Student: The target is a HIT family protein from Paenibacillaceae: MNIVYENELITCVLDIDPFNEGHTLILPKKHCLDLDEMDADTSHAVMDAARILTGTLKLLFRPDGVRVCQDGGIFNDLTHYHMHLIPRYAEDHFVWGEPARPHDAAQRLSRTKEKIANALSVGKRRE

The starting minibinder is: RRKRSRKRKKYFLKQLLKILDRDEEQLEKKAKGMNKEELKKIKKEFPDYEGLKDYIAQELKKEEQ

Here is the predicted structure of the unmutated complex.
């Protein structure tokens, strides 16, 4: 495994099947499935590494940008949380996709906002 | 976003386990000779690796079946 950066909380390695050169993964050393299970110290370490590595990747590879992404649930084939940093170039064939199924979420934004705000307010009561 | 094959996933999990084993060995060496107060401090700085190692062991067992 090609470790490019690490500390006590995280390890950062090159993806063995990179989309573009420099494609890097940031992995916590504590198991978690998704972002909501990650404790604060670990999440800070992940984001700090992302900041450092983004700068490093820009310096070394001079990309047009860096994609930062992660998948959860059935879309994470490793199951253990990891963040991707991918150097991107204007003509590397990125394609914007449309939703496979029509939906009316844009017409329900006010209701969606209220659902989220209410759920967050209930969570705060347990402080 | 490409799904990893079972062979690539198995390889990745084994390599991650090696990283965790290395970290535990380094922690044990660093902890040698520490008193109780020093041990409390170092345990706060490092994660409990056992949880992730247990997860990896379970996943590797599944890949063998």
């Amino acid at each position: 495994m090609n470790i490019v950066y690490e500390n006590e909380l995280i390890t950062c390695v090159l993806d063995i099947d990179p989309f573009n050169e420099g494609h890097t993964l940031i992995l916590p050393k504590k198991h978690c499935l998704d972002l909501d299970e990650m404790d604060a110290d670990t999440s800070h370490a992940v984001m700090d590494a992302a900041r450092i590595l983004t700068g490093t990747l820009k310096l070394l590879f001079r990309p047009d940008g860096v994609r930062v992404c992660q998948d959860g649930g059935i879309f994470n084939d490793l199951t253990h949380y990891h963040m991707h940093l991918i150097p991107r170039y204007a003509e590397d064939h990125f394609v914007w996709g449309e939703p496979a199924r029509p939906h009316d979420a844009a017409q329900r934004l006010s209701r969606t906002k209220e659902k989220i705000a209410n759920a967050l307010s209930v969570g705060k009561r347990r402080e | 976003r490409r799904k990893r094959s079972r062979k690539r996933k198995k390889y990745f999990l084994k390599q991650l386990l090696k990283i965790l084993d290395r970290d535990e060995e380094q922690l044990e060496k660093k902890a040698k000779g520490m008193n109780k107060e020093e041990l409390k401090k170092i345990k706060k700085e490092f994660p409990d690796y056992e949880g992730l190692k247990d997860y990896i062991a379970q996943e590797l067992k599944k890949e063998e079946q």

Tutor: Every structure and effect here comes from computer prediction, not measurement.

Student: What's the predicted effect of the binder swap D23S on binding?

Tutor: Negative. D23, in the binder's first helix, forms a salt bridge with target K29, though it also lies near the like-charged target E6. Serine cannot pair charges, but the variant's pose is too uncertain to confirm that explanation.

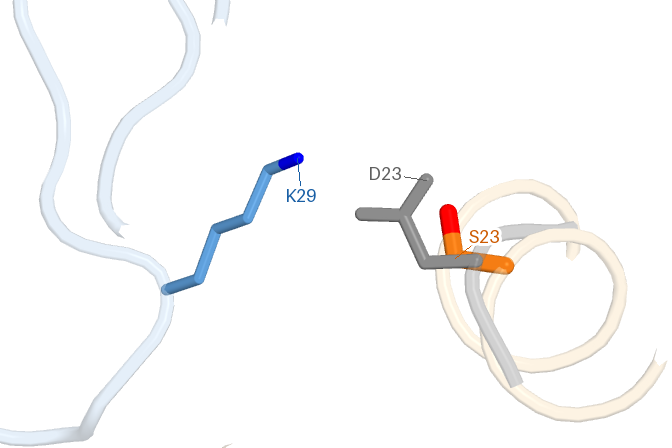
D23S overlaid on the earlier pose near target K29, with the old side chain gray, the new one orange and target residues blue. In every panel, a dashed line is a polar contact in that particular model; the text counts only contacts that most of the models share.

Student: How does E45R stack up against the running best on predicted binding?

Tutor: Ahead of it, so it is kept. In the second helix, glutamate only grazes target E8 and L9. Arginine hydrogen-bonds to that E8's backbone, and its positive charge probably suits the acidic spot better.

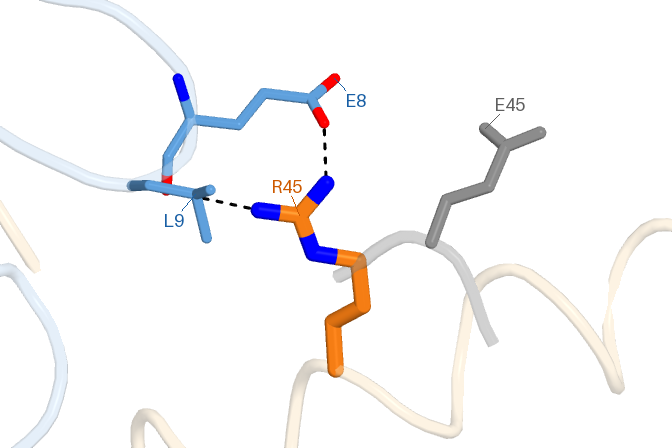
E45R by target E8 and L9, with the old binder overlaid on the new pose.

Student: Does L20M reduce the binder's predicted affinity?

Tutor: Yes, sharply. L20, in the first helix, rests against target K29. Leucine's branched shape may fit there better than flexible methionine, but no reliable pose emerges to show it.

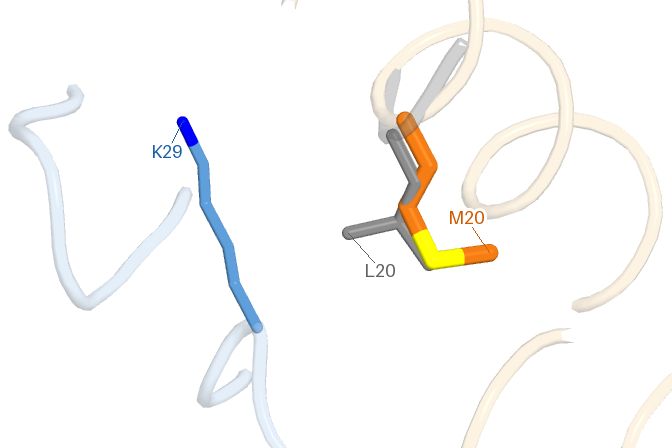
L20M beside target K29.

Student: What's your best estimate: does Y55W strengthen, weaken or preserve predicted binding?

Tutor: Preserves it, by this estimate, so tyrosine stays. This second-helix residue lies against target H31 and T79 and hydrogen-bonds to the latter. Tryptophan keeps that packing, reaches target H80 and bonds to H31 instead, while binder E59 loses its bond to T79. The gains and losses seem to cancel.

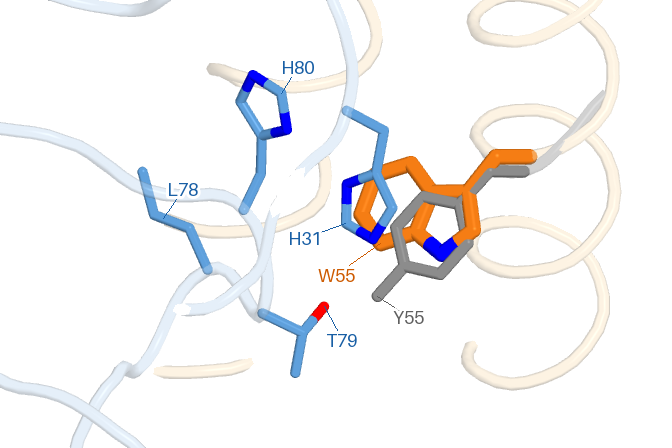
Y55W among target H31, T79 and H80.

Student: Going by the predictions, is L20D worth synthesizing if I want tighter binding?

Tutor: No, it is predicted to bind far worse. Aspartate might seem a partner for target K29, but it removes leucine's greasy contact, and the pose becomes uncertain. With methionine also losing, shape may matter as much as greasiness.

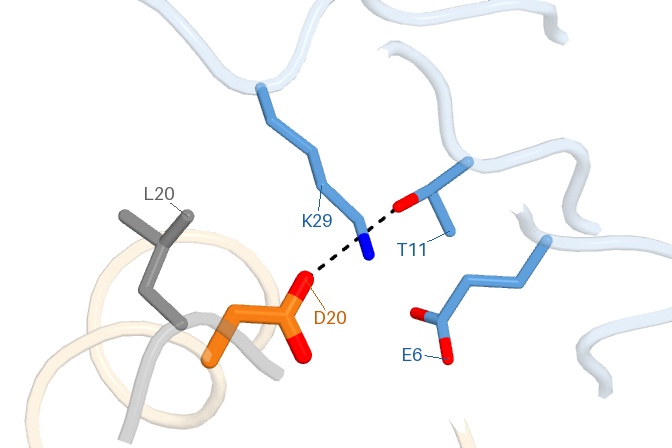
L20D near target E6, T11 and K29.

Student: What's the predicted effect of R8V?

Tutor: Strongly negative. R8, in the first helix, forms salt bridges with target D15 and D77. Valine just leans on target I16. Binder R4 takes over the aspartates, apparently without compensating, and binder K9 loses hold of target T79.

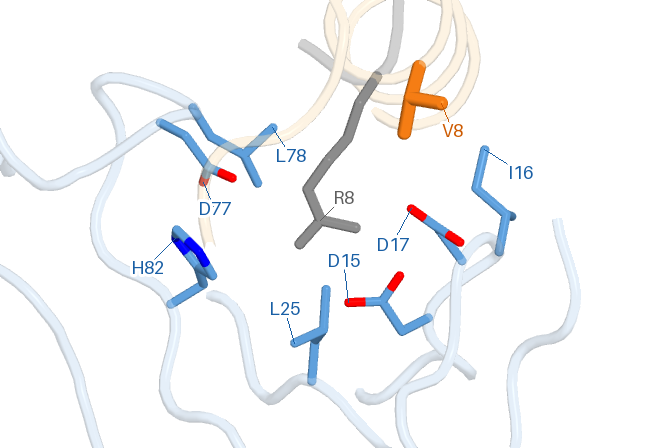
R8V near target D15, I16 and D77.

Student: How does F12R compare with the running best?

Tutor: Far behind it in predicted binding. F12, in the first helix, nestles among target V13, D15, I16, L25 and L78. Putting a charge in that mostly hydrophobic patch is probably costly, though the variant has no dependable pose.

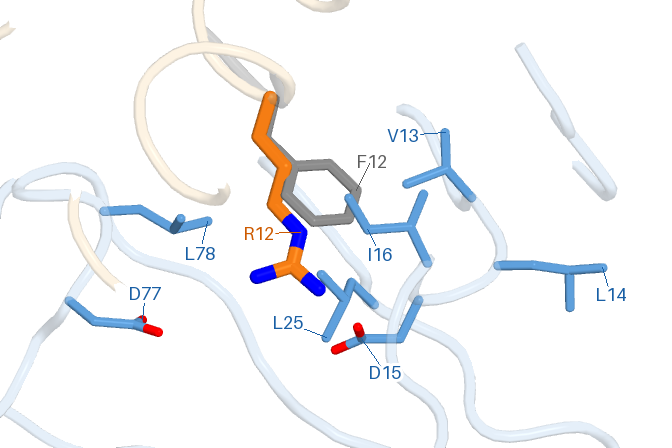
F12R overlaid on the earlier pose, among target V13, I16, L25 and L78.

Student: With R45 in place, does D23S reduce predicted affinity?

Tutor: Yes, it reduces it. Here serine hydrogen-bonds to target K29 and avoids the repulsion from target E6. That seems a poor trade for aspartate's salt bridge.

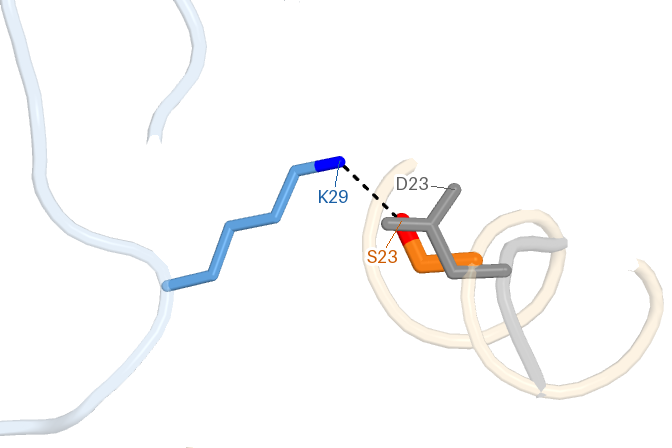
D23S beside target K29.

Student: Would you estimate that Y55F strengthens, weakens or preserves modelled binding?

Tutor: Preserves it, by this estimate, and the running best is unchanged. Phenylalanine gives up the hydrogen bonds to target T79 but still lies against it and target H31. As with tryptophan, the ring seems to be what counts.

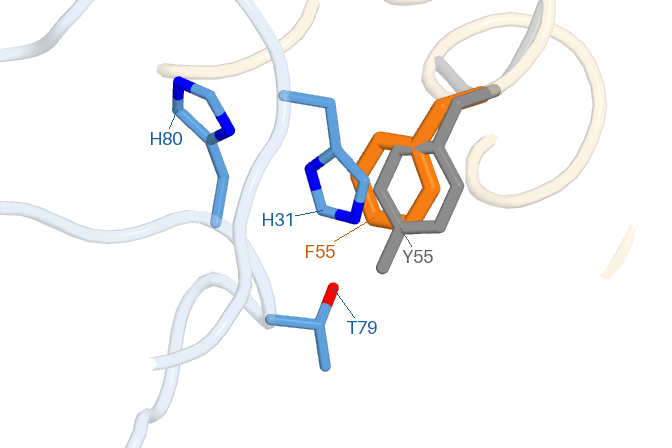
Y55F near target H31, T79 and H80.

Student: Is R8L predicted to give tighter binding, and so be worth making?

Tutor: No, it is expected to bind far worse. No trustworthy pose emerges, but leucine, like valine, cannot pair with target D15 and D77, which suggests the charge matters.

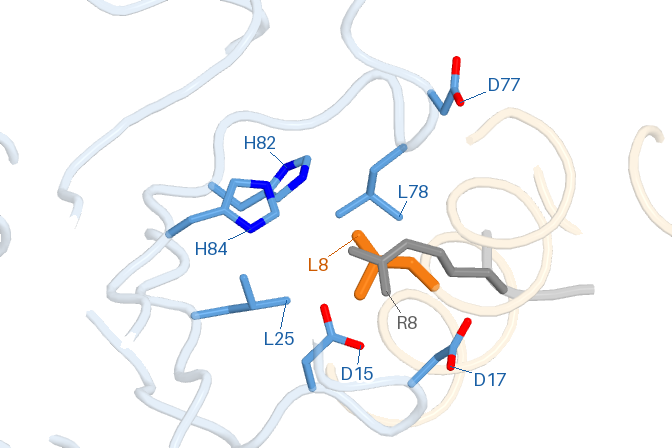
R8L near target D15, D17 and D77.

Student: What's the predicted effect of L52T?

Tutor: Positive, and it joins the running best. This second-helix leucine touches target K29, K30, H31 and H80. Threonine is smaller but stays against H31 and hydrogen-bonds to the backbone of K29 and H31. The loop's exposed backbone apparently favors a polar partner.

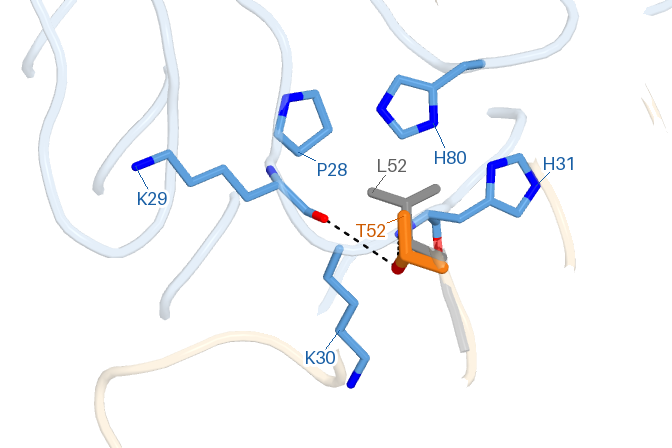
L52T by target K29, K30, H31 and H80.

Student: How does L16F stack up on predicted binding?

Tutor: Behind the running best. L16, in the first helix, touches target H80. Phenylalanine also reaches target T11, L27 and K29, while binder Y55 loses a hydrogen bond to target T79. The ring may crowd the site, but the contacts don't settle why it loses.

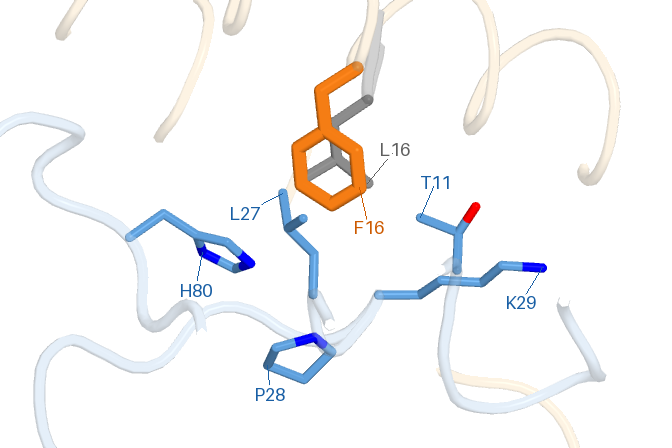
L16F among target T11, L27, K29 and H80.

Student: Does K10R/L16F/K53Y reduce predicted affinity?

Tutor: Yes, it reduces it. Binder positions 10 and 53, in the first and second helices, make no lasting target contact before or after. F16 touches target K29 and H80, while binder R8 loses its bridge to target D77 and binder F12 slips off target V13. That fits L16F's loss alone, though the other swaps may contribute.

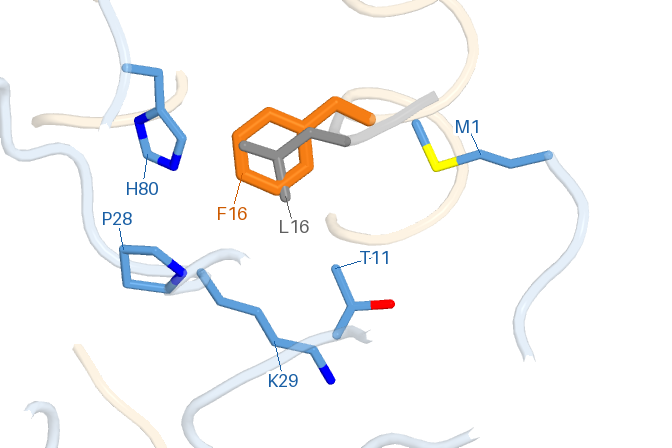
L16F, within the combined variant, near target K29 and H80.

Student: What's your estimate for Q15E/P47S/Y55F: is predicted binding stronger, weaker or preserved?

Tutor: Much stronger, by this estimate, and all three carry forward. Binder position 15, in the first helix, still touches target M1. In the second, serine drops proline's contacts with target K29 and K30, and neighboring binder D48 gains a salt bridge to K30. F55 rests on target H31 and T79. Removing proline may let the helix resettle, but no single swap earns the credit, and Y55F alone is neutral on an earlier design.

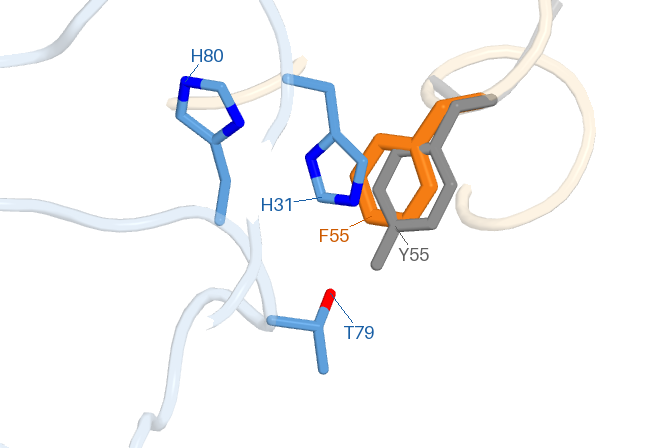
Y55F, within the combined variant, near target H31, T79 and H80.

Student: Is T52G worth synthesizing if my goal is tighter predicted binding?

Tutor: No, it is expected to bind far worse. Glycine loses threonine's hydrogen bonds to the backbone of target K29 and H31, and hardly reaches H31 at all. It may also loosen the helix, so threonine's advantage seems to go beyond being small.

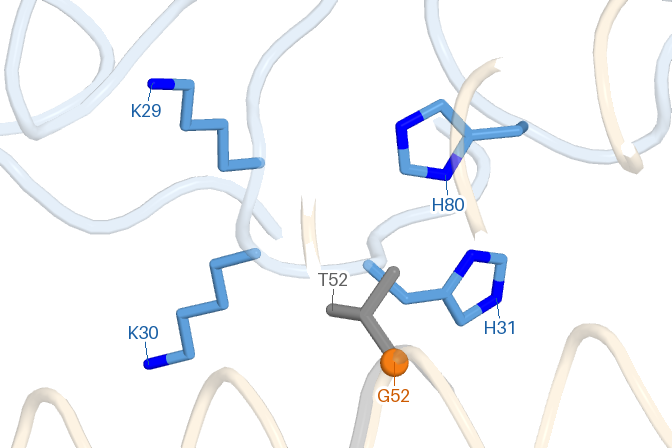
T52G near target K29, K30 and H31.

Student: What's the predicted effect of R8I/L20M/R45E?

Tutor: Strongly negative. Isoleucine trades the salt bridges with target D15 and D77 for packing against target I16 and D17. Methionine still touches target K29, while glutamate only brushes target E8, where arginine sits snugly. Each swap resembles or restores something disfavored earlier, so the blame can't be apportioned.

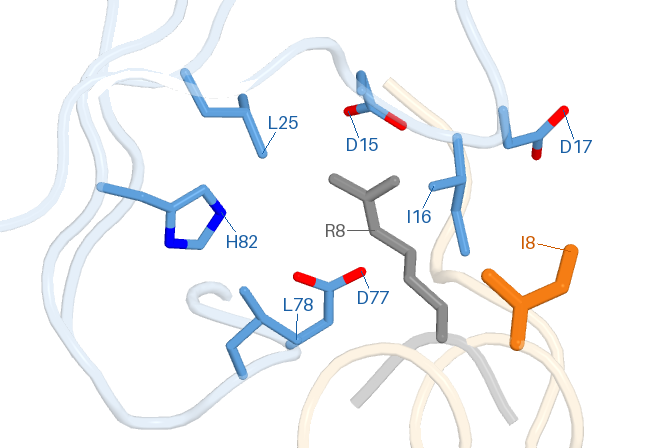
R8I, within the combined variant, near target D15, I16, D17 and D77.

Student: Which design is best overall?

Tutor: The one carrying Q15E/E45R/P47S/L52T/Y55F, with a confidently modelled interface and predicted binding far above the start's: RRKRSRKRKKYFLKELLKILDRDEEQLEKKAKGMNKEELKKIKKRFSDYEGTKDFIAQELKKEEQ

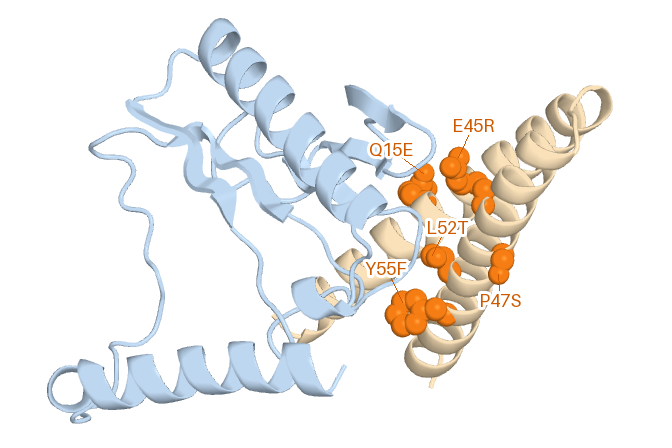
The final complex, with the target pale blue, the binder pale orange and side chains that differ from the start as orange spheres.

Student: So what does this target want from a binder?

Tutor: On the binder's first helix, the predictions favor arginine at 8 for target D15 and D77, and phenylalanine at 12 for the hydrophobic patch around target V13, I16, L25 and L78. They favor leucine at 16 against target H80, with leucine at 20 and aspartate at 23 both meeting target K29.

On the second helix, they favor arginine over glutamate at 45 near target E8, threonine at 52 to bond with the target's loop backbone, and an aromatic ring at 55 over target H31 and T79, with or without a hydroxyl. E15 and S47 are supported only together with F55.

They disfavor greasy replacements at 8, arginine at 12, phenylalanine at 16, methionine or aspartate at 20, serine at 23 and glycine at 52.